Scientist: The site on Tessaracoccus aldolase mixes acidic side chains with hydrophobic ones on helices. How can a nanobody cover the greasy patches without burying charges unpaired?

The target is: MMVPMPTASAPSGLIVCLDDVTLDDLIGAVEVMVQEGLRTFSLPARHEEVDDIVAIFGARATFGVHGPVSAADVEWLRPWAAFILADVADEDLVHAAADAQVPVWVQAMTPGEVRSALSAGVAGAMLYPADVVGHVMAERLRTLGLAEHVIPRGGIGAFSATEWLKAGAPAACVDSTLLGDALRGGDLGMLRDRCGSFVKVNNDAADRAAKA

The starting nanobody is: QVQLVESGGGVVQTGDSLMLSCTVSGHSFPIERSGWFRQTPRKQREFVAAIFEKTDITIYGNSVKGRFTVSRDNAKNMVYLRMNSLKPEDTAVYFCAVTLSRSSTRYGLSKMEYWGQGTQVTVSS

The predicted pose of the binder on its target:
């Protein structure tokens, strides 16, 4: 009997969630973050320049999508999108994404909503806003057997991301705490300086995964 | 009227270096992005290199990374492509292209705003 082909891997470690800005505004920041060792990004749904971004960075980075995503979007997402972080996920999106083998996390805030997302057939929930809920929620979800199905998003810094990943979250989204104003003309040298603690979070998460 | 004129193409041998130049004229707005592309008869146009004026970042296609360098001289309105360690597979017509800062359309790398006529580079084995 042949060993089954592995499924497409879900996101792991940090996901850098980018804003809907032009390629000219984002390319410097993404280049810096890739050079420093951050490899997983999420683009806003229907970013007009996605083909160019993927062409420039796709050999060195993994991309997913976040925001309002519909079933109709899946056909053009599937060639490049490794994951979907959806605001909502109706039955049509769930079926289309499953057919395309693209995992979906849907927005949630409570353990009940996490359970509902799993019942709907998605990979899990994107807990938002994670900074308002607090990183203590990660341990609470671990106690309930739910943390491995939750990707936190919203205001998460390196410390909070570490706590979520230690609790079993497969990934954690970062944005403003890392990016600052880098997508709006901010100093890329300061972005590079901020990358150090976030790269350490990724490396530590990879080390934990290797020991498990 | 915006005009881009490439020069410096020719026939070289494997391992040689060559520098392409592109003169940009007639533009009413600053250049936002400059790039180089190449095309062989049987393939779609391939991205080679770009320079983003706002950030001074340079980006290269995977097949040329480490061998080619894009640069510019804004005082002279020139864009350059230095090609080192040339291989037969680098044989193509090379095009210069720019996008200006006031365009209402988001131009991507696959669809730049203004294009030159191209210059032939042939690398013999």
């Amino acid at each position: 009997m042949m060993v089954p082909m592995p499924t497409a891997s879900a996101p792991s470690g940090l996901i850098v969630c980018l804003d809907d800005v032009t390629l000219d505004d984002l390319i410097g920041a993404v280049e810096v973050m890739v050079q420093e060792g951050l490899r997983t990004f999420s683009l806003p749904a229907r970013h007009e320049e996605v083909d160019d971004i993927v062409a420039i960075f796709g050999a060195r980075a993994t991309f997913g999508v976040h925001g309002p995503v519909s079933a109709a979007d899946v056909e053009w997402l599937r060639p490049w999108a490794a994951f979907i972080l959806a605001d909502v996920a109706d039955e049509d999106l769930v079926h289309a994404a499953a057919d395309a083998q693209v995992p979906v996390w849907v927005q949630a805030m409570t353990p009940g909503e996490v359970r509902s997302a799993l019942s709907a057939g998605v990979a899990g929930a994107m807990l938002y806003p994670a900074d308002v809920v607090g990183h203590v929620m990660a341990e609470r979800l671990r106690t309930l057997g739910l943390a491995e199905h939750v990707i936190p998003r919203g205001g998460i810094g390196a410390f909070s991301a570490t706590e979520w990943l230690k609790a079993g979250a497969p990934a954690a989204c970062v944005d403003s705490t890392l990016l600052g104003d880098a997508l709006r003309g901010g100093d890329l040298g300061m972005l590079r300086d901020r990358c150090g603690s976030f790269v350490k979070v990724n490396n530590d998460a990879a080390d934990r995964a290797a020991k498990a | 009227q915006v005009q881009l004129v490439e020069s410096g193409g020719g026939v070289v041998q494997t391992g040689d270096s060559l520098m392409l130049s592109c003169t940009v004229s007639g533009h009413s707005f600053p250049i936002e992005r400059s790039g180089w592309f190449r095309q062989t008869p049987r393939k779609q146009r391939e991205f080679v290199a770009a320079i983003f004026e706002k950030t001074d970042i340079t980006i290269y296609g995977n097949s040329v990374k480490g061998r080619f360098t894009v640069s510019r001289d804004n005082a002279k309105n020139m864009v350059y492509l230095r090609m080192n360690s040339l291989k037969p597979e680098d044989t193509a017509v090379y095009f210069c292209a720019v996008t200006l800062s006031r365009s209402s359309t988001r131009y991507g790398l696959s669809k730049m705003e203004y294009w030159g006529q191209g210059t032939q580079v042939t690398v013999s084995s």

Colleague: All structures and binding outcomes here are computational estimates, not measurements. Numbering is sequential along each chain, and substitutions are always in the binder.

Scientist: The first trial is p.Phe52Val + p.Gly108Thr. In CDR2, Phe52 rests against target Leu23, Asp24 and Ile27; in CDR3, Gly108 grazes target Asp52.

Colleague: The pair is predicted to diminish binding sharply, leaving no reliable pose. Lost aromatic packing or crowding at 108 could be responsible.

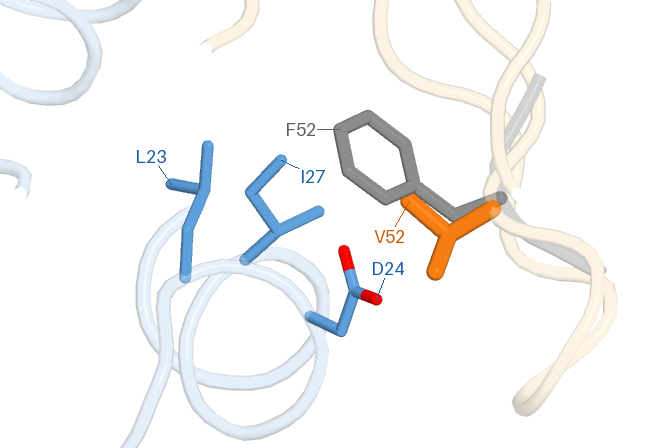
The p.Phe52Val substitution, old side chain gray and new orange, with target Leu23, Asp24 and Ile27 in blue. In every panel, a dashed line is a polar contact in that particular model; only those that persist from model to model count as bonds in the text.

Scientist: What about p.Thr55Ser? This CDR2 threonine just brushes target Ile27.

Colleague: It is computed to be favorable and gives the new working design. Serine lightly touches target Ile27 and Gly28, while binder Ile57 leaves that glycine. These contacts don't explain the gain.

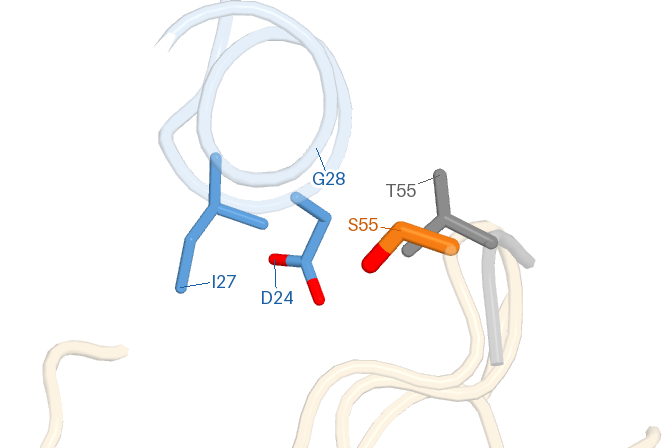
Here p.Thr55Ser appears with target Asp24, Ile27 and Gly28.

Scientist: Next is p.Lys54Tyr + p.Ile59Thr + p.Leu109Arg. In CDR2, Lys54 salt-bridges target Asp25 and Ile59 meets target Ile56. CDR3's Leu109 lies against target Asp52 and Ile56, its backbone hydrogen-bonding to the aspartate.

Colleague: This is expected to reduce affinity greatly, with no dependable pose. Losing a charge pair and two hydrophobic side chains probably matters, though their shares are unknown.

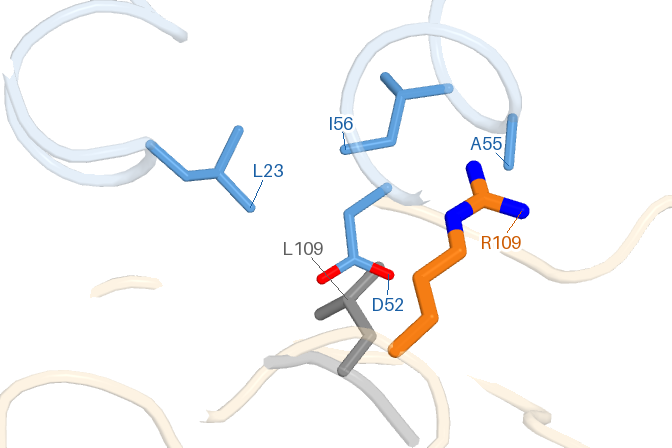
The p.Leu109Arg substitution, overlaid on the earlier pose, with target Leu23, Asp52 and Ile56.

Scientist: And p.Glu32Asp? In CDR1, Glu32 presses against target Asp24 despite their like charges.

Colleague: It is computed to be strongly unfavorable, and the binder's placement becomes uncertain. The shorter side chain may keep the repulsion while giving up packing.

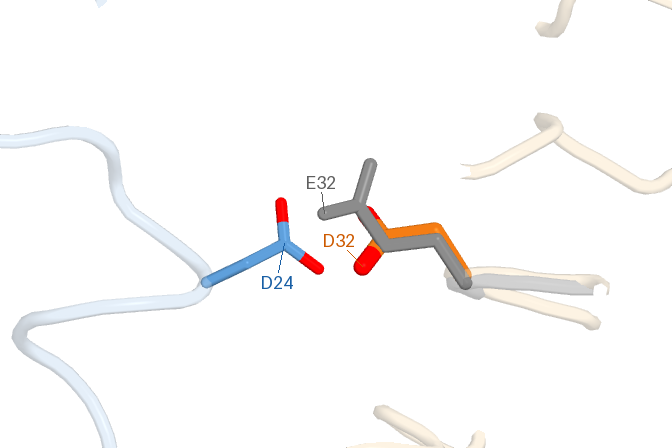
An overlay of p.Glu32Asp on the earlier pose, beside target Asp24.

Scientist: How does p.Leu109Lys fare, replacing the leucine against target Asp52 and Ile56?

Colleague: It is predicted to diminish binding severely, with no trustworthy pose. Despite the nearby acid, this spot seems to prefer hydrophobic packing to positive charge.

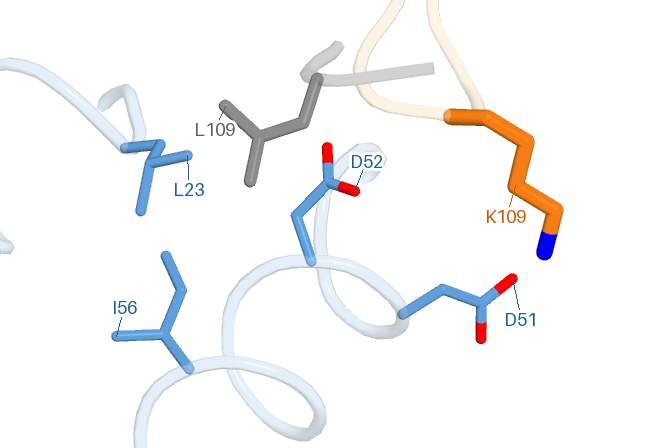
An overlay of p.Leu109Lys on the earlier pose, near target Leu23, Asp52 and Ile56.

Scientist: Consider p.Phe52Leu + p.Ser55Thr + p.Leu109Ile. The first two positions touch target Ile27, the third target Asp52 and Ile56.

Colleague: Together they are expected to reduce affinity steeply. No convincing pose emerges although hydrophobic character is kept, suggesting that shape matters too.

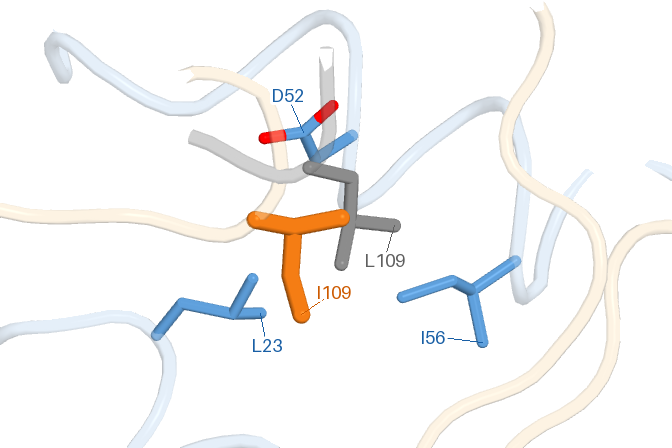
Here p.Leu109Ile appears with target Leu23, Asp52 and Ile56.

Scientist: What of p.Glu32Tyr + p.Ser55Thr? Glu32 contacts target Asp24, and Ser55 skims target Ile27 and Gly28.

Colleague: That is computed to be very unfavorable, without a settled pose. Tyrosine may be too bulky, but the trial also undoes the helpful serine.

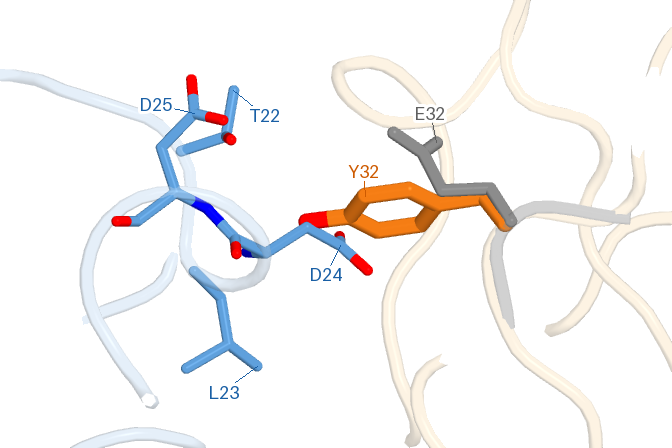
An overlay of p.Glu32Tyr on the earlier pose, with target Thr22 through Asp25.

Scientist: Then p.Glu32Lys + p.Ser55Thr + p.Thr105Ser alters those same contacts, plus a CDR3 threonine with no lasting partner.

Colleague: It is predicted to diminish binding greatly and yields no reliable pose. An opposite charge near target Asp24 apparently isn't sufficient, though the accompanying substitutions cloud that reading.

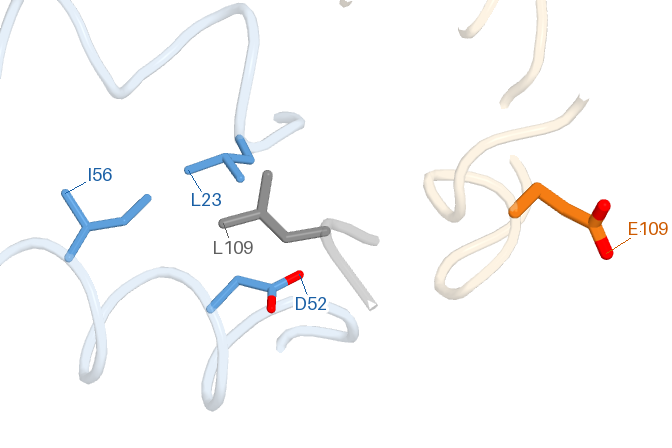
The p.Leu109Glu substitution, overlaid on the earlier pose, with target Leu23, Asp52 and Ile56.

Scientist: Stepping back one trial, what about p.Leu109Glu, which comes just before that triple and replaces the leucine against target Asp52 and Ile56?

Colleague: It is expected to reduce affinity drastically, with no credible pose. Glutamate probably sacrifices packing and repels the aspartate. Neither it nor the p.Glu32Lys triple that follows changes the working design.

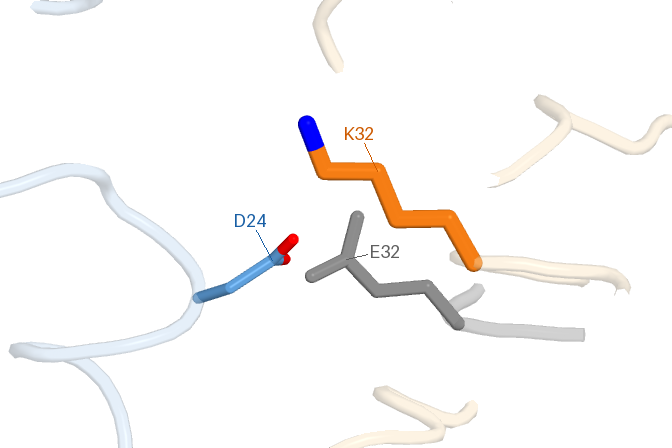
Here p.Glu32Lys appears beside target Asp24.

Scientist: What does p.Phe52Ile do alone, replacing the ring over target Leu23, Asp24 and Ile27?

Colleague: It is computed to be highly unfavorable, leaving the pose unresolved. A smaller, branched side chain likely cannot cover the helix as the flat ring does.

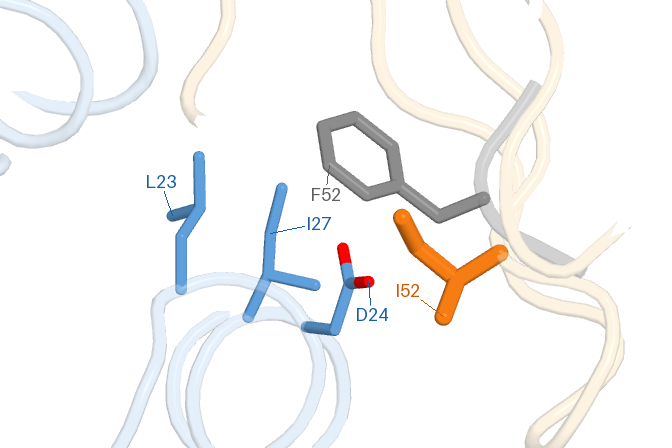
The p.Phe52Ile substitution with target Leu23, Asp24 and Ile27.

Scientist: Now p.Arg33Tyr + p.Phe52Ala + p.Ser55Ala. CDR1's Arg33 salt-bridges target Asp24 and Glu49; the others touch target Ile27.

Colleague: This is predicted to diminish binding heavily. No dependable pose remains, plausibly because charge pairing and aromatic packing vanish together.

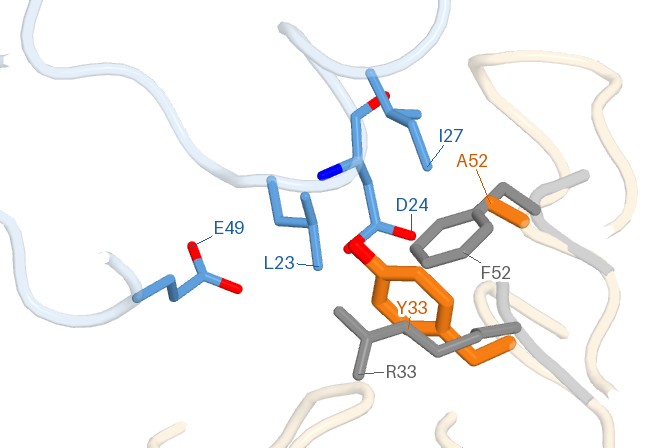
An overlay of p.Arg33Tyr + p.Phe52Ala on the earlier pose, with target Leu23, Asp24, Ile27 and Glu49.

Scientist: And p.Phe52Ile + p.Arg106Ser? Besides the ring on target Leu23, Asp24 and Ile27, this changes a CDR3 arginine lying against target Thr22 and Glu48.

Colleague: It is expected to reduce affinity sharply, with placement uncertain. Isoleucine does that alone, so the arginine's contribution can't be judged.

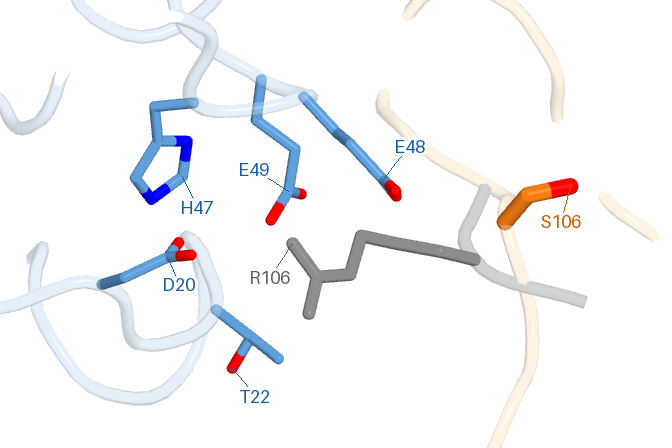
An overlay of p.Arg106Ser on the earlier pose, with target Asp20, Thr22 and Glu48.

Scientist: Next is p.Glu32Leu + p.Lys111Asp. Glu32 sits against target Asp24; CDR3's Lys111 has no consistent contact.

Colleague: The pair is predicted to boost binding and joins the working design. Leu32 still meets target Asp24, while Asp111 has no steady partner. Keeping the packing without the repulsion is a plausible reason, but neither substitution is isolated.

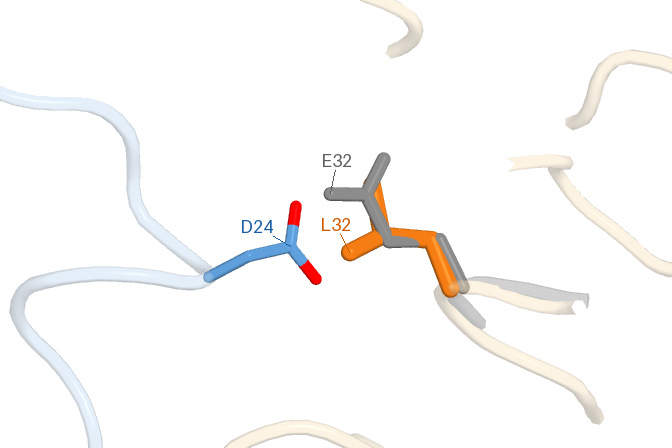
Here p.Glu32Leu appears beside target Asp24.

Scientist: What about p.Leu32Arg + p.Arg33Lys + p.Phe52Val? All three old residues contact target Asp24, Arg33 through a salt bridge.

Colleague: That is computed to be strongly unfavorable, with no convincing pose. Losing the ring may be enough, so the CDR1 substitutions are hard to assess.

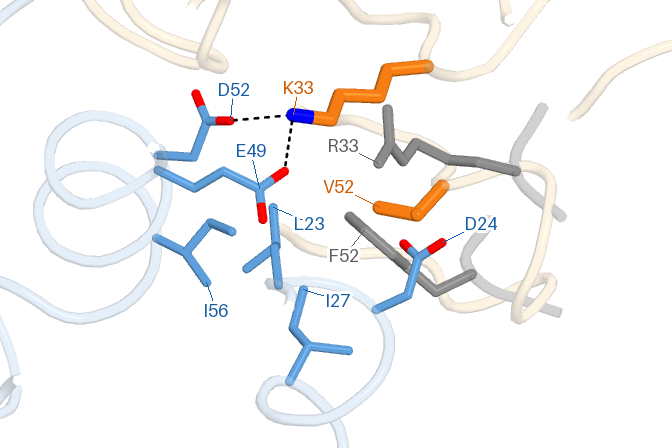
The p.Phe52Val + p.Arg33Lys substitutions with target Leu23, Asp24, Ile27 and Glu49.

Scientist: And p.Lys54Arg, at the salt bridge to target Asp25?

Colleague: Predicted binding is about unchanged, so the working design keeps lysine. Arginine forms the same bridge, suggesting either cation serves.

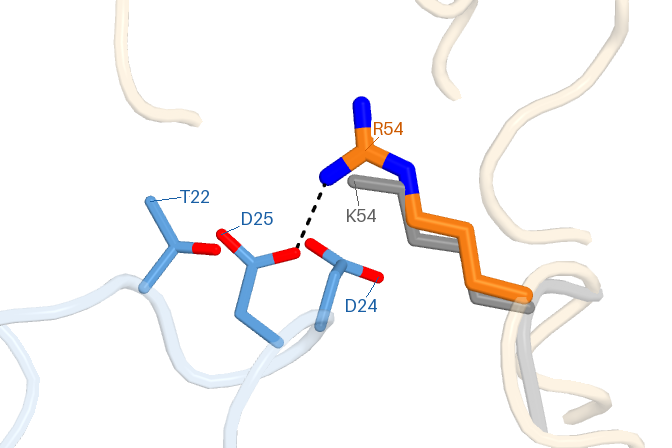
Here p.Lys54Arg appears with target Thr22, Asp24 and Asp25.

Scientist: Consider p.Ile57Arg + p.Arg106Leu + p.Leu109Tyr. CDR2's Ile57 now touches target Ile27 and Glu31, Arg106 salt-bridges target Glu48, and Leu109 holds target Asp52.

Colleague: This is expected to reduce affinity greatly, and the pose changes. Arg57 pairs with target Asp24 and Glu49, Leu106 loses steady contact, and Tyr109 meets target Val50, Asp51, Trp76, Pro79 and Trp80. The new contacts apparently don't compensate for the old.

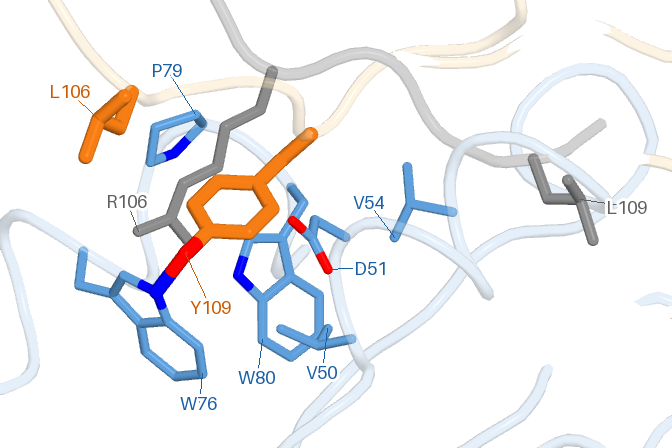
The p.Leu109Tyr + p.Arg106Leu substitutions, with the old binder overlaid on the new pose, and target Val50, Trp76 and Trp80.

Scientist: How about p.Ile57Val, trimming the side chain against target Ile27 and Glu31?

Colleague: It is computed to be roughly neutral and isn't kept. Valine retains only target Ile27, so the glutamate contact seems dispensable.

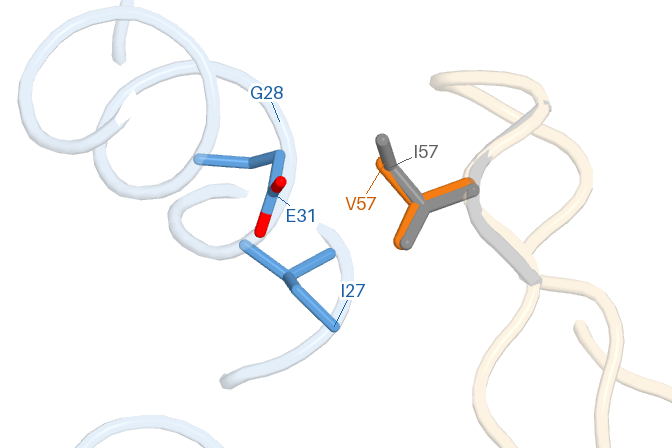
Here p.Ile57Val appears with target Ile27, Gly28 and Glu31.

Scientist: Then p.Lys54Arg + p.Ile57Val + p.Thr99Ile? Lys54 pairs with target Asp25, Ile57 meets target Ile27 and Glu31, and CDR3's Thr99 lacks a stable contact.

Colleague: This is expected to enhance affinity, and all three are kept. Arg54 and Val57 preserve those contacts, while Ile99 makes no lasting one. Binder Ile59 gains packing against target Ile27, and binder Arg106 hydrogen-bonds to the backbone of target Val21. Since the first two substitutions are neutral separately, Ile99 may act indirectly, or the combination may matter.

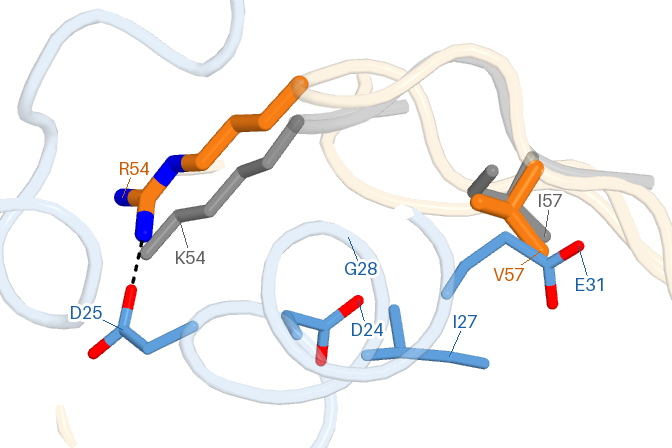
The p.Ile57Val + p.Lys54Arg substitutions with target Asp25, Ile27 and Glu31.

Scientist: Which design is best overall?

Colleague: That one, carrying p.Glu32Leu + p.Lys54Arg + p.Thr55Ser + p.Ile57Val + p.Thr99Ile + p.Lys111Asp. It is computed to be far more favorable than the start, with a confidently modelled interface.

Its sequence is: QVQLVESGGGVVQTGDSLMLSCTVSGHSFPILRSGWFRQTPRKQREFVAAIFERSDVTIYGNSVKGRFTVSRDNAKNMVYLRMNSLKPEDTAVYFCAVILSRSSTRYGLSDMEYWGQGTQVTVSS

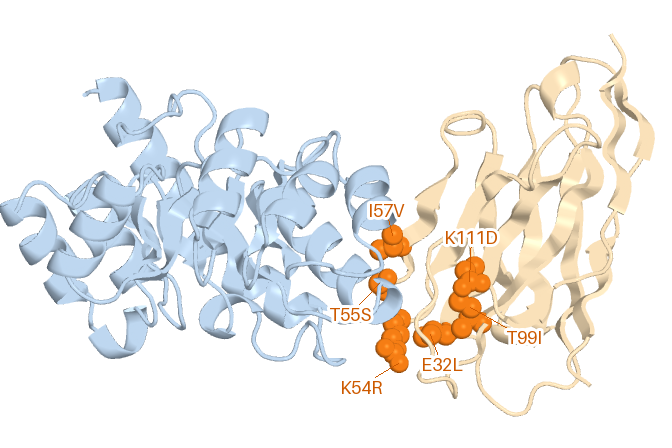
The final complex, target pale blue and binder pale orange, with side chains that differ from the start as orange spheres.

Scientist: So what does this target want from a binder?

Colleague: The predictions favor a hydrophobic center bordered by positive charges. Binder Phe52 and Leu109, with aliphatic residues at 57 and 59, cover target Leu23, Ile27 and Ile56. Binder Arg33 pairs with target Asp24, lysine or arginine at 54 with target Asp25, and Arg106 with target Asp20, Glu48 and Glu49. They also favor serine at binder position 55 and, less certainly, leucine at 32. In the binder, they argue against replacing Phe52 with a smaller aliphatic residue, placing aspartate at 32, or putting either charge at 109.